The binder covered a patch of a DUF695 domain-containing protein where strands and neighbouring loops present a mix of aromatic, acidic and small polar side chains. It was a helical minibinder of 65 residues. All structures and effects described here were computed, by predicting each complex and comparing the interfaces, and none was measured.

Target sequence: MKFTYTLNNIGWADVYLQIGESEIYIFPSYLSEPLVDLVRSVELLLPECTPQDEIKSIVYFDWNSEPAIHNWKIEMKSKEKIQINITVYDEGIKTIPGKLEFSEECNLNEFISEVVQFMEALLRDHGILGYRKQWYAQDFPMSSYLQLKYYILNQSSFPLQIRNPNNEWIEKLETSLKDEINILKKLIM

Starting binder: KTQEEAKVENLYQFVLYHLRRLAASGDRGEQAAIRARIAGRIAQMTPDQFRLVMEMLAEWARENS

Co-folded model of the target and the binder:
């Protein structure tokens, strides 16, 4: 499997996915949030990242490649396998049937590991602020990076402390900034 | 198909789509926004990308005249 995601011209990305004998090139613009939508959708598949009442077995998101729309469908097939389908809608017209351009099954953790690797490459190449300036839209999804990196390293949830759990009005959710910084330090090393 | 070939195809489809929108637009504000979007994307092309995209547009024009 090979999955690369690089920033190109301001507000554009170059994306490549290869699984088995299938490959696809995608060139999304800032008219959608492809990285944010991808990583947030992957988190929804994971009990380690998502509250139990919010976990999904199927997620969908759209990448806008102006004018084409790439509709992603990612479905849990088992605890270890996902199906990835990418349907392309020419000129973003979803009332006309799209064309299925990519359809492959793969290992869930292998897919997430590839995503974490290209997120690390983005951070190394641009930095946090540099990513936002180059992408020209939303920030780099730093919290998703930390959560997914922790999951790949530990096969578990990022430790969460809940203060005042019996009072929804003053309940406070906390993670350790020190532990989060320690994950980021590994990029530098 | 290489990443560069796929990118030229995407650039061509972008320009063609917005040119057709421009031709169909009756609103001056919309026309101005479409022209700016096209011009911005053209400015991002390399000289080779621009040449290839222009050749593909010319071919489209001949086939659709």
């Amino acid at each position: 499997m090979k999955f690369t995601y690089t920033l190109n011209n301001i507000g554009w990305a170059d994306v490549y996915l290869q699984i088995g004998e299938s490959e696809i090139y995608i060139f999304p613009s800032y008219l959608s949030e492809p990285l944010v939508d991808l990583v947030r959708s992957v988190e929804l598949l994971l009990p380690e990242c998502t509250p139990q009442d919010e976990i999904k077995s199927i997620v969908y998101f759209d990448w806008n490649s102006e004018p084409a729309i790439h509709n992603w469908k990612i479905e849990m097939k088992s605890k270890e396998k996902i199906q990835i389908n990418i349907t392309v809608y020419d000129e973003g017209i979803k009332t006309i049937p799209g064309k299925l351009e990519f359809s492959e099954e793969c290992n869930l953790n292998e897919f997430i590991s590839e995503v974490v690797q290209f997120m690390e490459a983005l951070l190394r190449d641009h930095g946090i602020l540099g990513y936002r300036k180059q992408w020209y839209a939303q920030d780099f999804p730093m919290s998703s990076y930390l959560q997914l990196k922790y999951y790949i390293l530990n096969q578990s949830s990022f430790p969460l402390q809940i203060r005042n759990p019996n009072n929804e009005w003053i309940e406070k959710l906390e993670t350790s900034l020190k532990d989060e910084i320690n994950i980021l330090k590994k990029l530098i090393m | 198909k290489t990443q560069e070939e796929a990118k030229v195809e995407n650039l061509y489809q972008f320009v063609l789509y917005h040119l057709r929108r421009l031709a169909a637009s009756g609103d001056r504000g919309e026309q101005a926004a479409i022209r700016a979007r096209i011009a911005g994307r053209i400015a991002q092309m390399t000289p080779d990308q621009f040449r290839l995209v222009m050749e593909m547009l010319a071919e489209w024009a001949r086939e659709n005249s």

The first trial, R41M, replaced an arginine in binder helix 2 that hydrogen-bonded to target Asn9 and lay against target Trp12. It was predicted to destabilize the complex. Methionine still touched Trp12 but lost the hydrogen bond, and binder contacts with target Ser65 and Glu91 also disappeared. Arginine's polar tip probably mattered, and the starting sequence remained the working design.

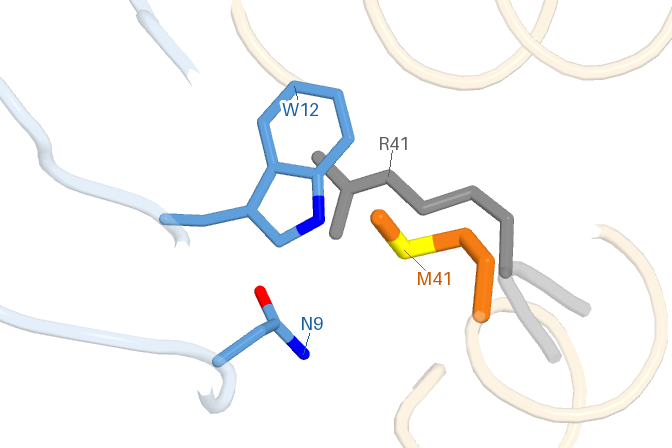
R41M beside target Asn9 and Trp12, with the old side chain in gray, the new one in orange and target residues in blue. Here and below, any dashes link polar atoms that lie close in one sampled model; some don't hold up in repeat predictions, and the text doesn't count them.

N10Q lengthened a helix 1 residue that touched target Phe27 and hydrogen-bonded to the backbone of target Ser65. This substitution was predicted to stabilize the complex and was carried forward. Gln10 kept both contacts and added a hydrogen bond to the backbone of target Glu66, probably because the extra methylene let its amide reach further along the loop.

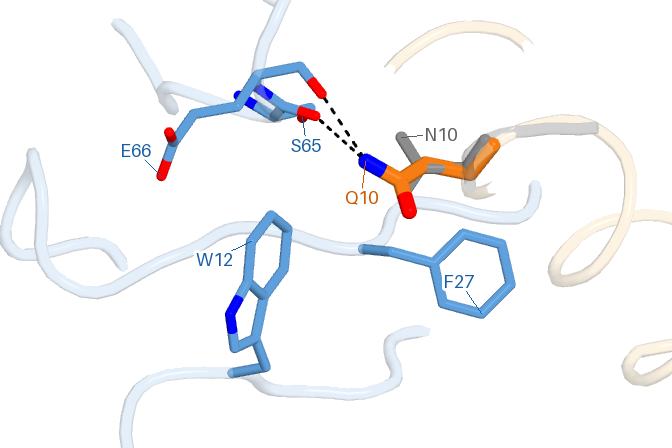
N10Q with target Trp12, Phe27, Ser65 and Glu66.

Near the start of helix 1, binder Gln3 rested on target Tyr25 and Phe27 and made a backbone hydrogen bond to Tyr25. Replacing it, in Q3M, was predicted to stabilize the complex, so methionine joined the working design. Met3 lost that hydrogen bond but kept both aromatic contacts and reached target Asp14. A flexible, nonpolar chain seemed to fit well across these strands.

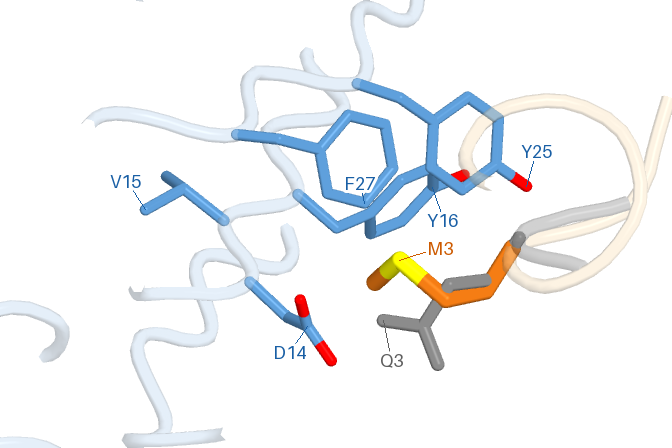
Q3M with target Asp14, Tyr25 and Phe27.

K7R+M56R changed binder Lys7, which formed a salt bridge with target Asp14 and touched Phe27, along with Met56 in helix 3, which had no consistent target contact. Predicted stability was about the same, and neither substitution was kept. Arg7 reproduced the lysine's contacts, as its shared charge would suggest, while Arg56 stayed off the interface. A new hydrogen bond from binder Gln44 to target Trp12 brought no net gain.

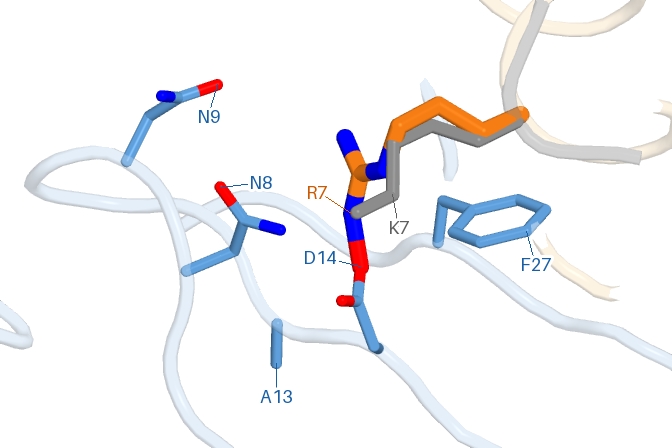
K7R with target Asn9, Asp14 and Phe27.

R28G removed a helix 2 side chain that made no lasting contact with the target. The complex was predicted to be about as stable as before, so Arg28 stayed. Glycine made no contact either, and its usual cost to a helix was not apparent here.

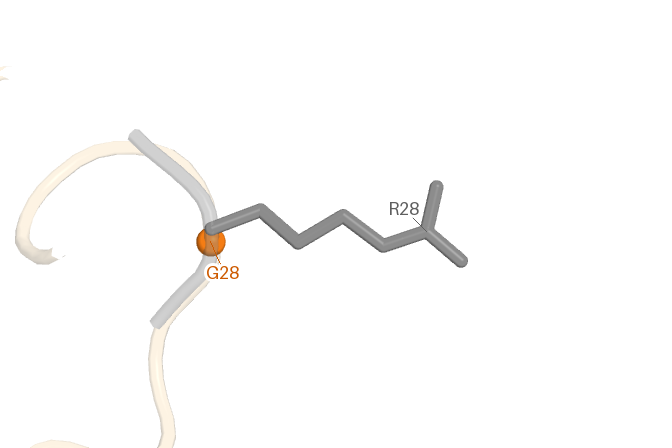
R28G, with no target residue near enough to be drawn.

A6D+F14T altered two helix 1 residues: Ala6, which sat against target Tyr25 and Phe27, and Phe14, which lay on target Trp12 and Glu66. The pair was predicted to destabilize the complex severely, and the binder could no longer be placed reliably. A charge pressed against aromatic rings or the loss of a large ring beside Trp12 could each be costly, but this trial did not separate them.

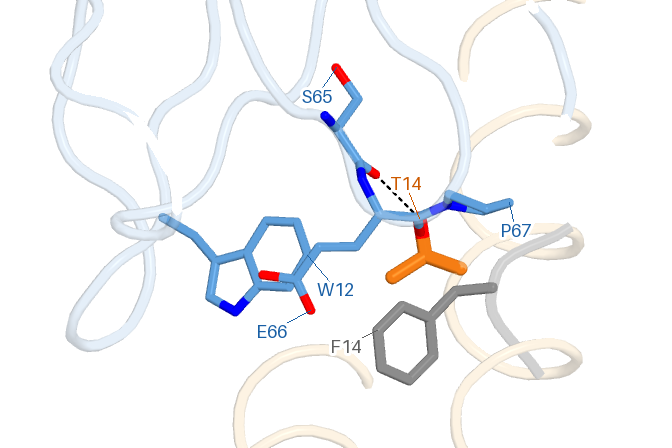
F14T with target Trp12, Ser65, Glu66 and Pro67.

Next came K1A+M3L. The binder's terminal Lys1 made a backbone hydrogen bond to target Tyr25, and Met3 spanned target Asp14, Tyr25 and Phe27. Together the substitutions were predicted to destabilize the complex. Ala1 kept its bond, while Leu3 held both rings and gained a backbone bond to Tyr25 but missed Asp14. Binder Gln44 also lost its hydrogen bond to the backbone of target Ile10. Leucine's shorter reach was a plausible cause, though K1A could have contributed.

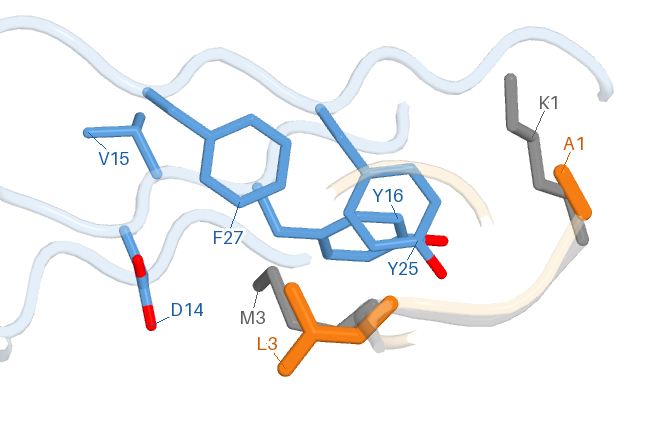
K1A+M3L with target Asp14, Tyr25 and Phe27.

R37E reversed the charge of a helix 2 arginine that formed a salt bridge with target Glu66. Predicted stability hardly changed, and the working design kept Arg37. Glu37 put a negative charge close to Glu66, and the bond from binder Gln44 to target Ile10 was lost. The contacts did not explain why this was tolerated.

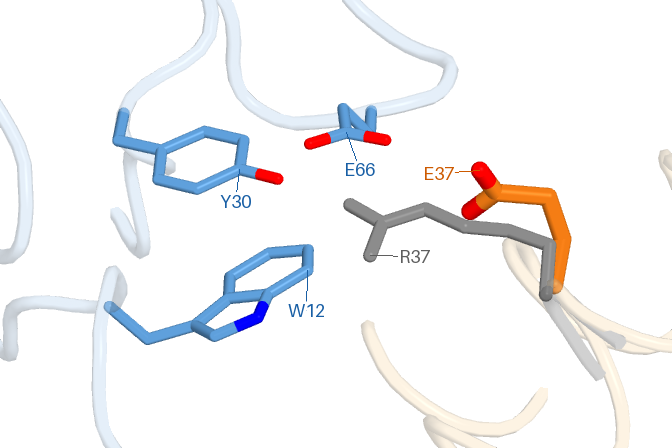
R37E with target Trp12, Tyr30 and Glu66.

M3A+F14M shortened the binder side chain lying across target Asp14, Tyr25 and Phe27, and replaced the ring resting on target Trp12 and Glu66. The prediction was a strongly destabilized complex, with no dependable binding arrangement. Reduced packing at both aromatic patches was the likely reason, although neither substitution could be blamed individually.

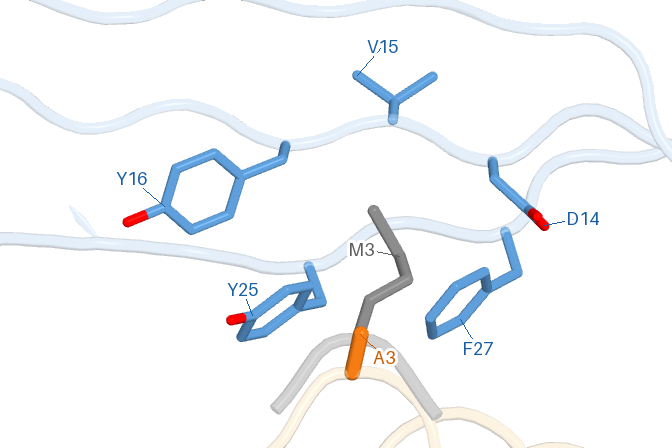
M3A with target Asp14, Tyr25 and Phe27.

In helix 1, R20K exchanged an arginine that formed a salt bridge with target Glu91. It was predicted to leave stability essentially unchanged and was not adopted. Lys20 made the same bridge, suggesting that either positive side chain would serve.

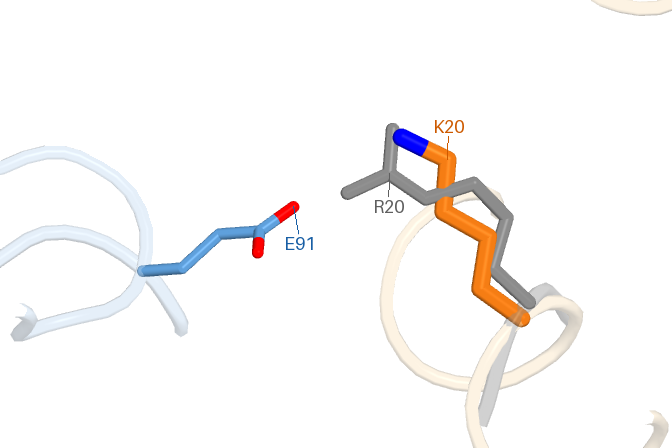
R20K beside target Glu91.

R20K+M56R combined that substitution at the partner of target Glu91 with the replacement of binder Met56, which lay off the interface. This pair was predicted to stabilize the complex, and both entered the working design. Lys20 now only grazed Glu91 and Arg56 found no regular partner, but binder Lys7 gained a hydrogen bond to target Asn9 and packing against Asp14. Since R20K alone had been neutral, M56R apparently helped in this background, by a route the contacts did not reveal.

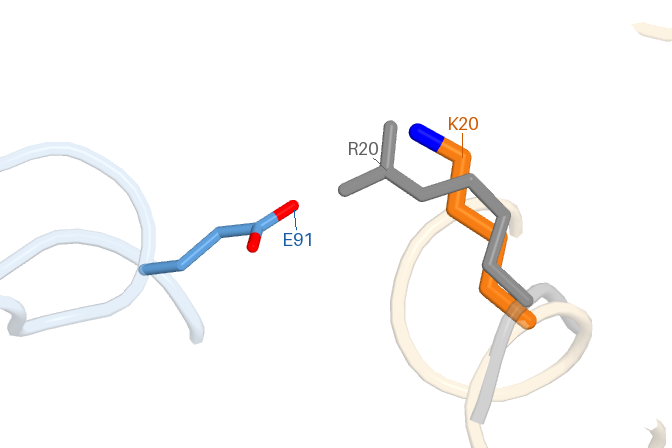
The R20K substitution of this pair, beside target Glu91.

M3I put isoleucine in place of the binder methionine touching target Asp14, Tyr25 and Phe27. A large destabilization was predicted. Ile3 retained the rings but not Asp14, binder Lys7 lost its newly gained contacts, and Gln44 lost its bond to target Ile10. Like leucine, isoleucine is branched and shorter than methionine, so shape and reach seemed to matter beyond hydrophobicity.

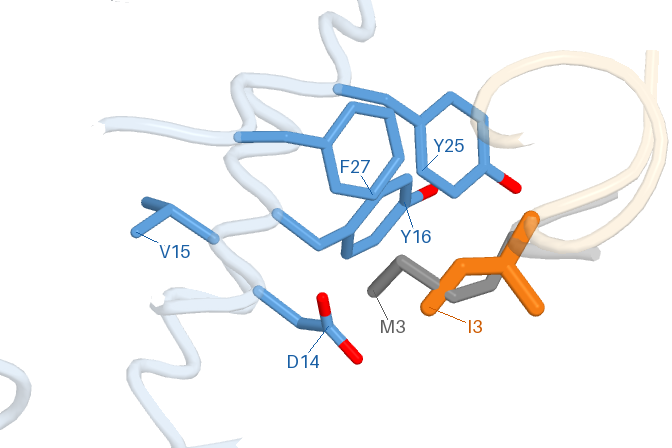
M3I with target Asp14, Tyr25 and Phe27.

K7I+Q10L made two polar helix 1 residues nonpolar. Lys7 had engaged target Asn9, Asp14 and Phe27, while Gln10 touched target Trp12 and Phe27 and bonded to the backbone of Ser65 and Glu66. The substitutions were predicted to destabilize the complex greatly, leaving the binder's position uncertain. Neither new side chain can form hydrogen bonds or salt bridges, which probably explained their joint effect.

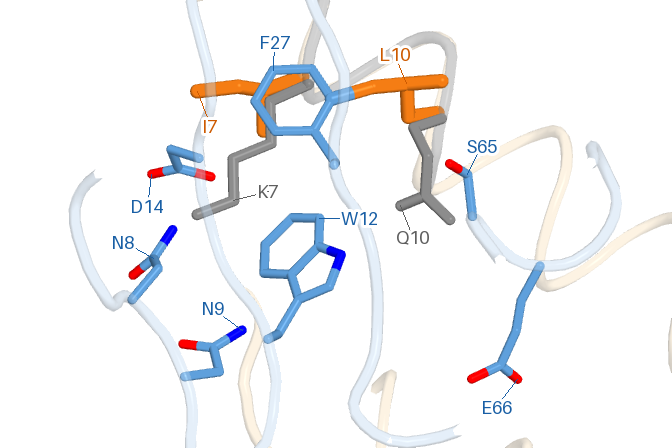
K7I+Q10L with target Asn9, Trp12, Asp14, Phe27, Ser65 and Glu66.

K20Y+R41E changed binder Lys20, in marginal contact with target Glu91, and Arg41, the partner of target Asn9 and Trp12. Predicted stability fell sharply. Tyr20 made no consistent contact, and Glu41 lay against Trp12 and hydrogen-bonded to it but lost Asn9. Binder His18 gained a bond to target Glu66, yet Met3 and Lys7 stopped packing against target Asp14, and Lys7 also lost Asn9. An added acid may have suited this acidic surface poorly, though its effect was not isolated.

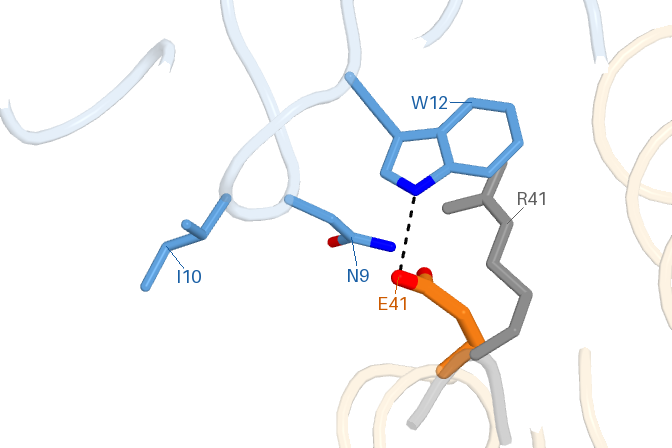
R41E with target Asn9, Ile10 and Trp12.

R41L changed only the binder arginine that bonded to target Asn9 and rested on Trp12. It was predicted to destabilize the complex heavily. Leu41 scarcely reached Trp12, binder Gln10 lost contact with that ring, and Lys7 lost its Asn9 bond and Asp14 packing. A new bond from binder Gln44 to Asn9 did not compensate. Taken with R41M, this suggested a need for both length and a polar tip.

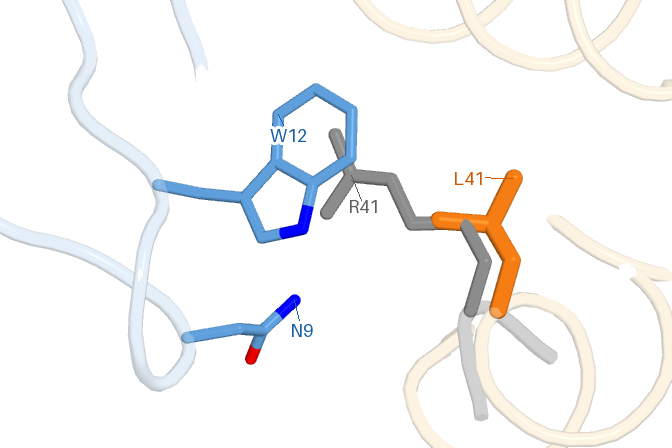
R41L with target Asn9 and Trp12.

The best design overall carried Q3M+N10Q+R20K+M56R. It was predicted to form a far more stable complex than the starting binder, with a confidently modelled interface.

Final binder: KTMEEAKVEQLYQFVLYHLKRLAASGDRGEQAAIRARIAGRIAQMTPDQFRLVMERLAEWARENS

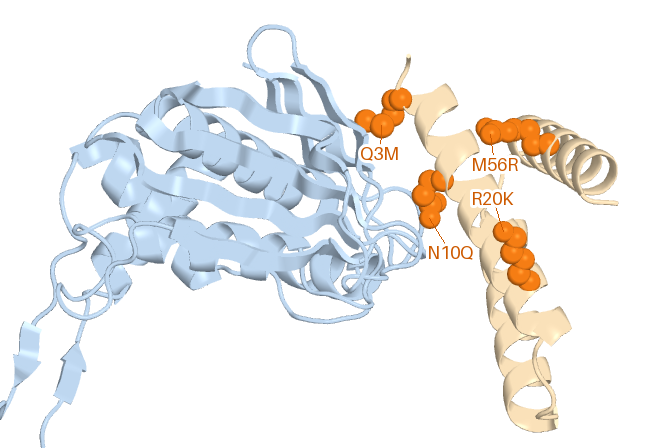
The whole final complex, with the target in pale blue, the binder in pale orange and side chains that differ from the start as orange spheres.

Against this target, the predictions favored a binder whose helix 1 covered the aromatic residues while making polar contacts beside them. That meant methionine at position 3 across target Asp14, Tyr25 and Phe27, a positive residue at 7 for Asp14, and glutamine at 10 for the backbone of Ser65 and Glu66. Small Ala6 and aromatic Phe14 looked worth keeping, although they, like Lys7, were changed only in pairs. In helix 2, Arg41 was preferred for reaching both target Asn9 and Trp12. Binder Tyr17 and Gln44 also made contacts but were never varied, while the salt bridges from positions 20 and 37 seemed dispensable. The predictions argued against branched residues at 3, nonpolar replacements at 41, and removing the polar groups at 7 and 10 together.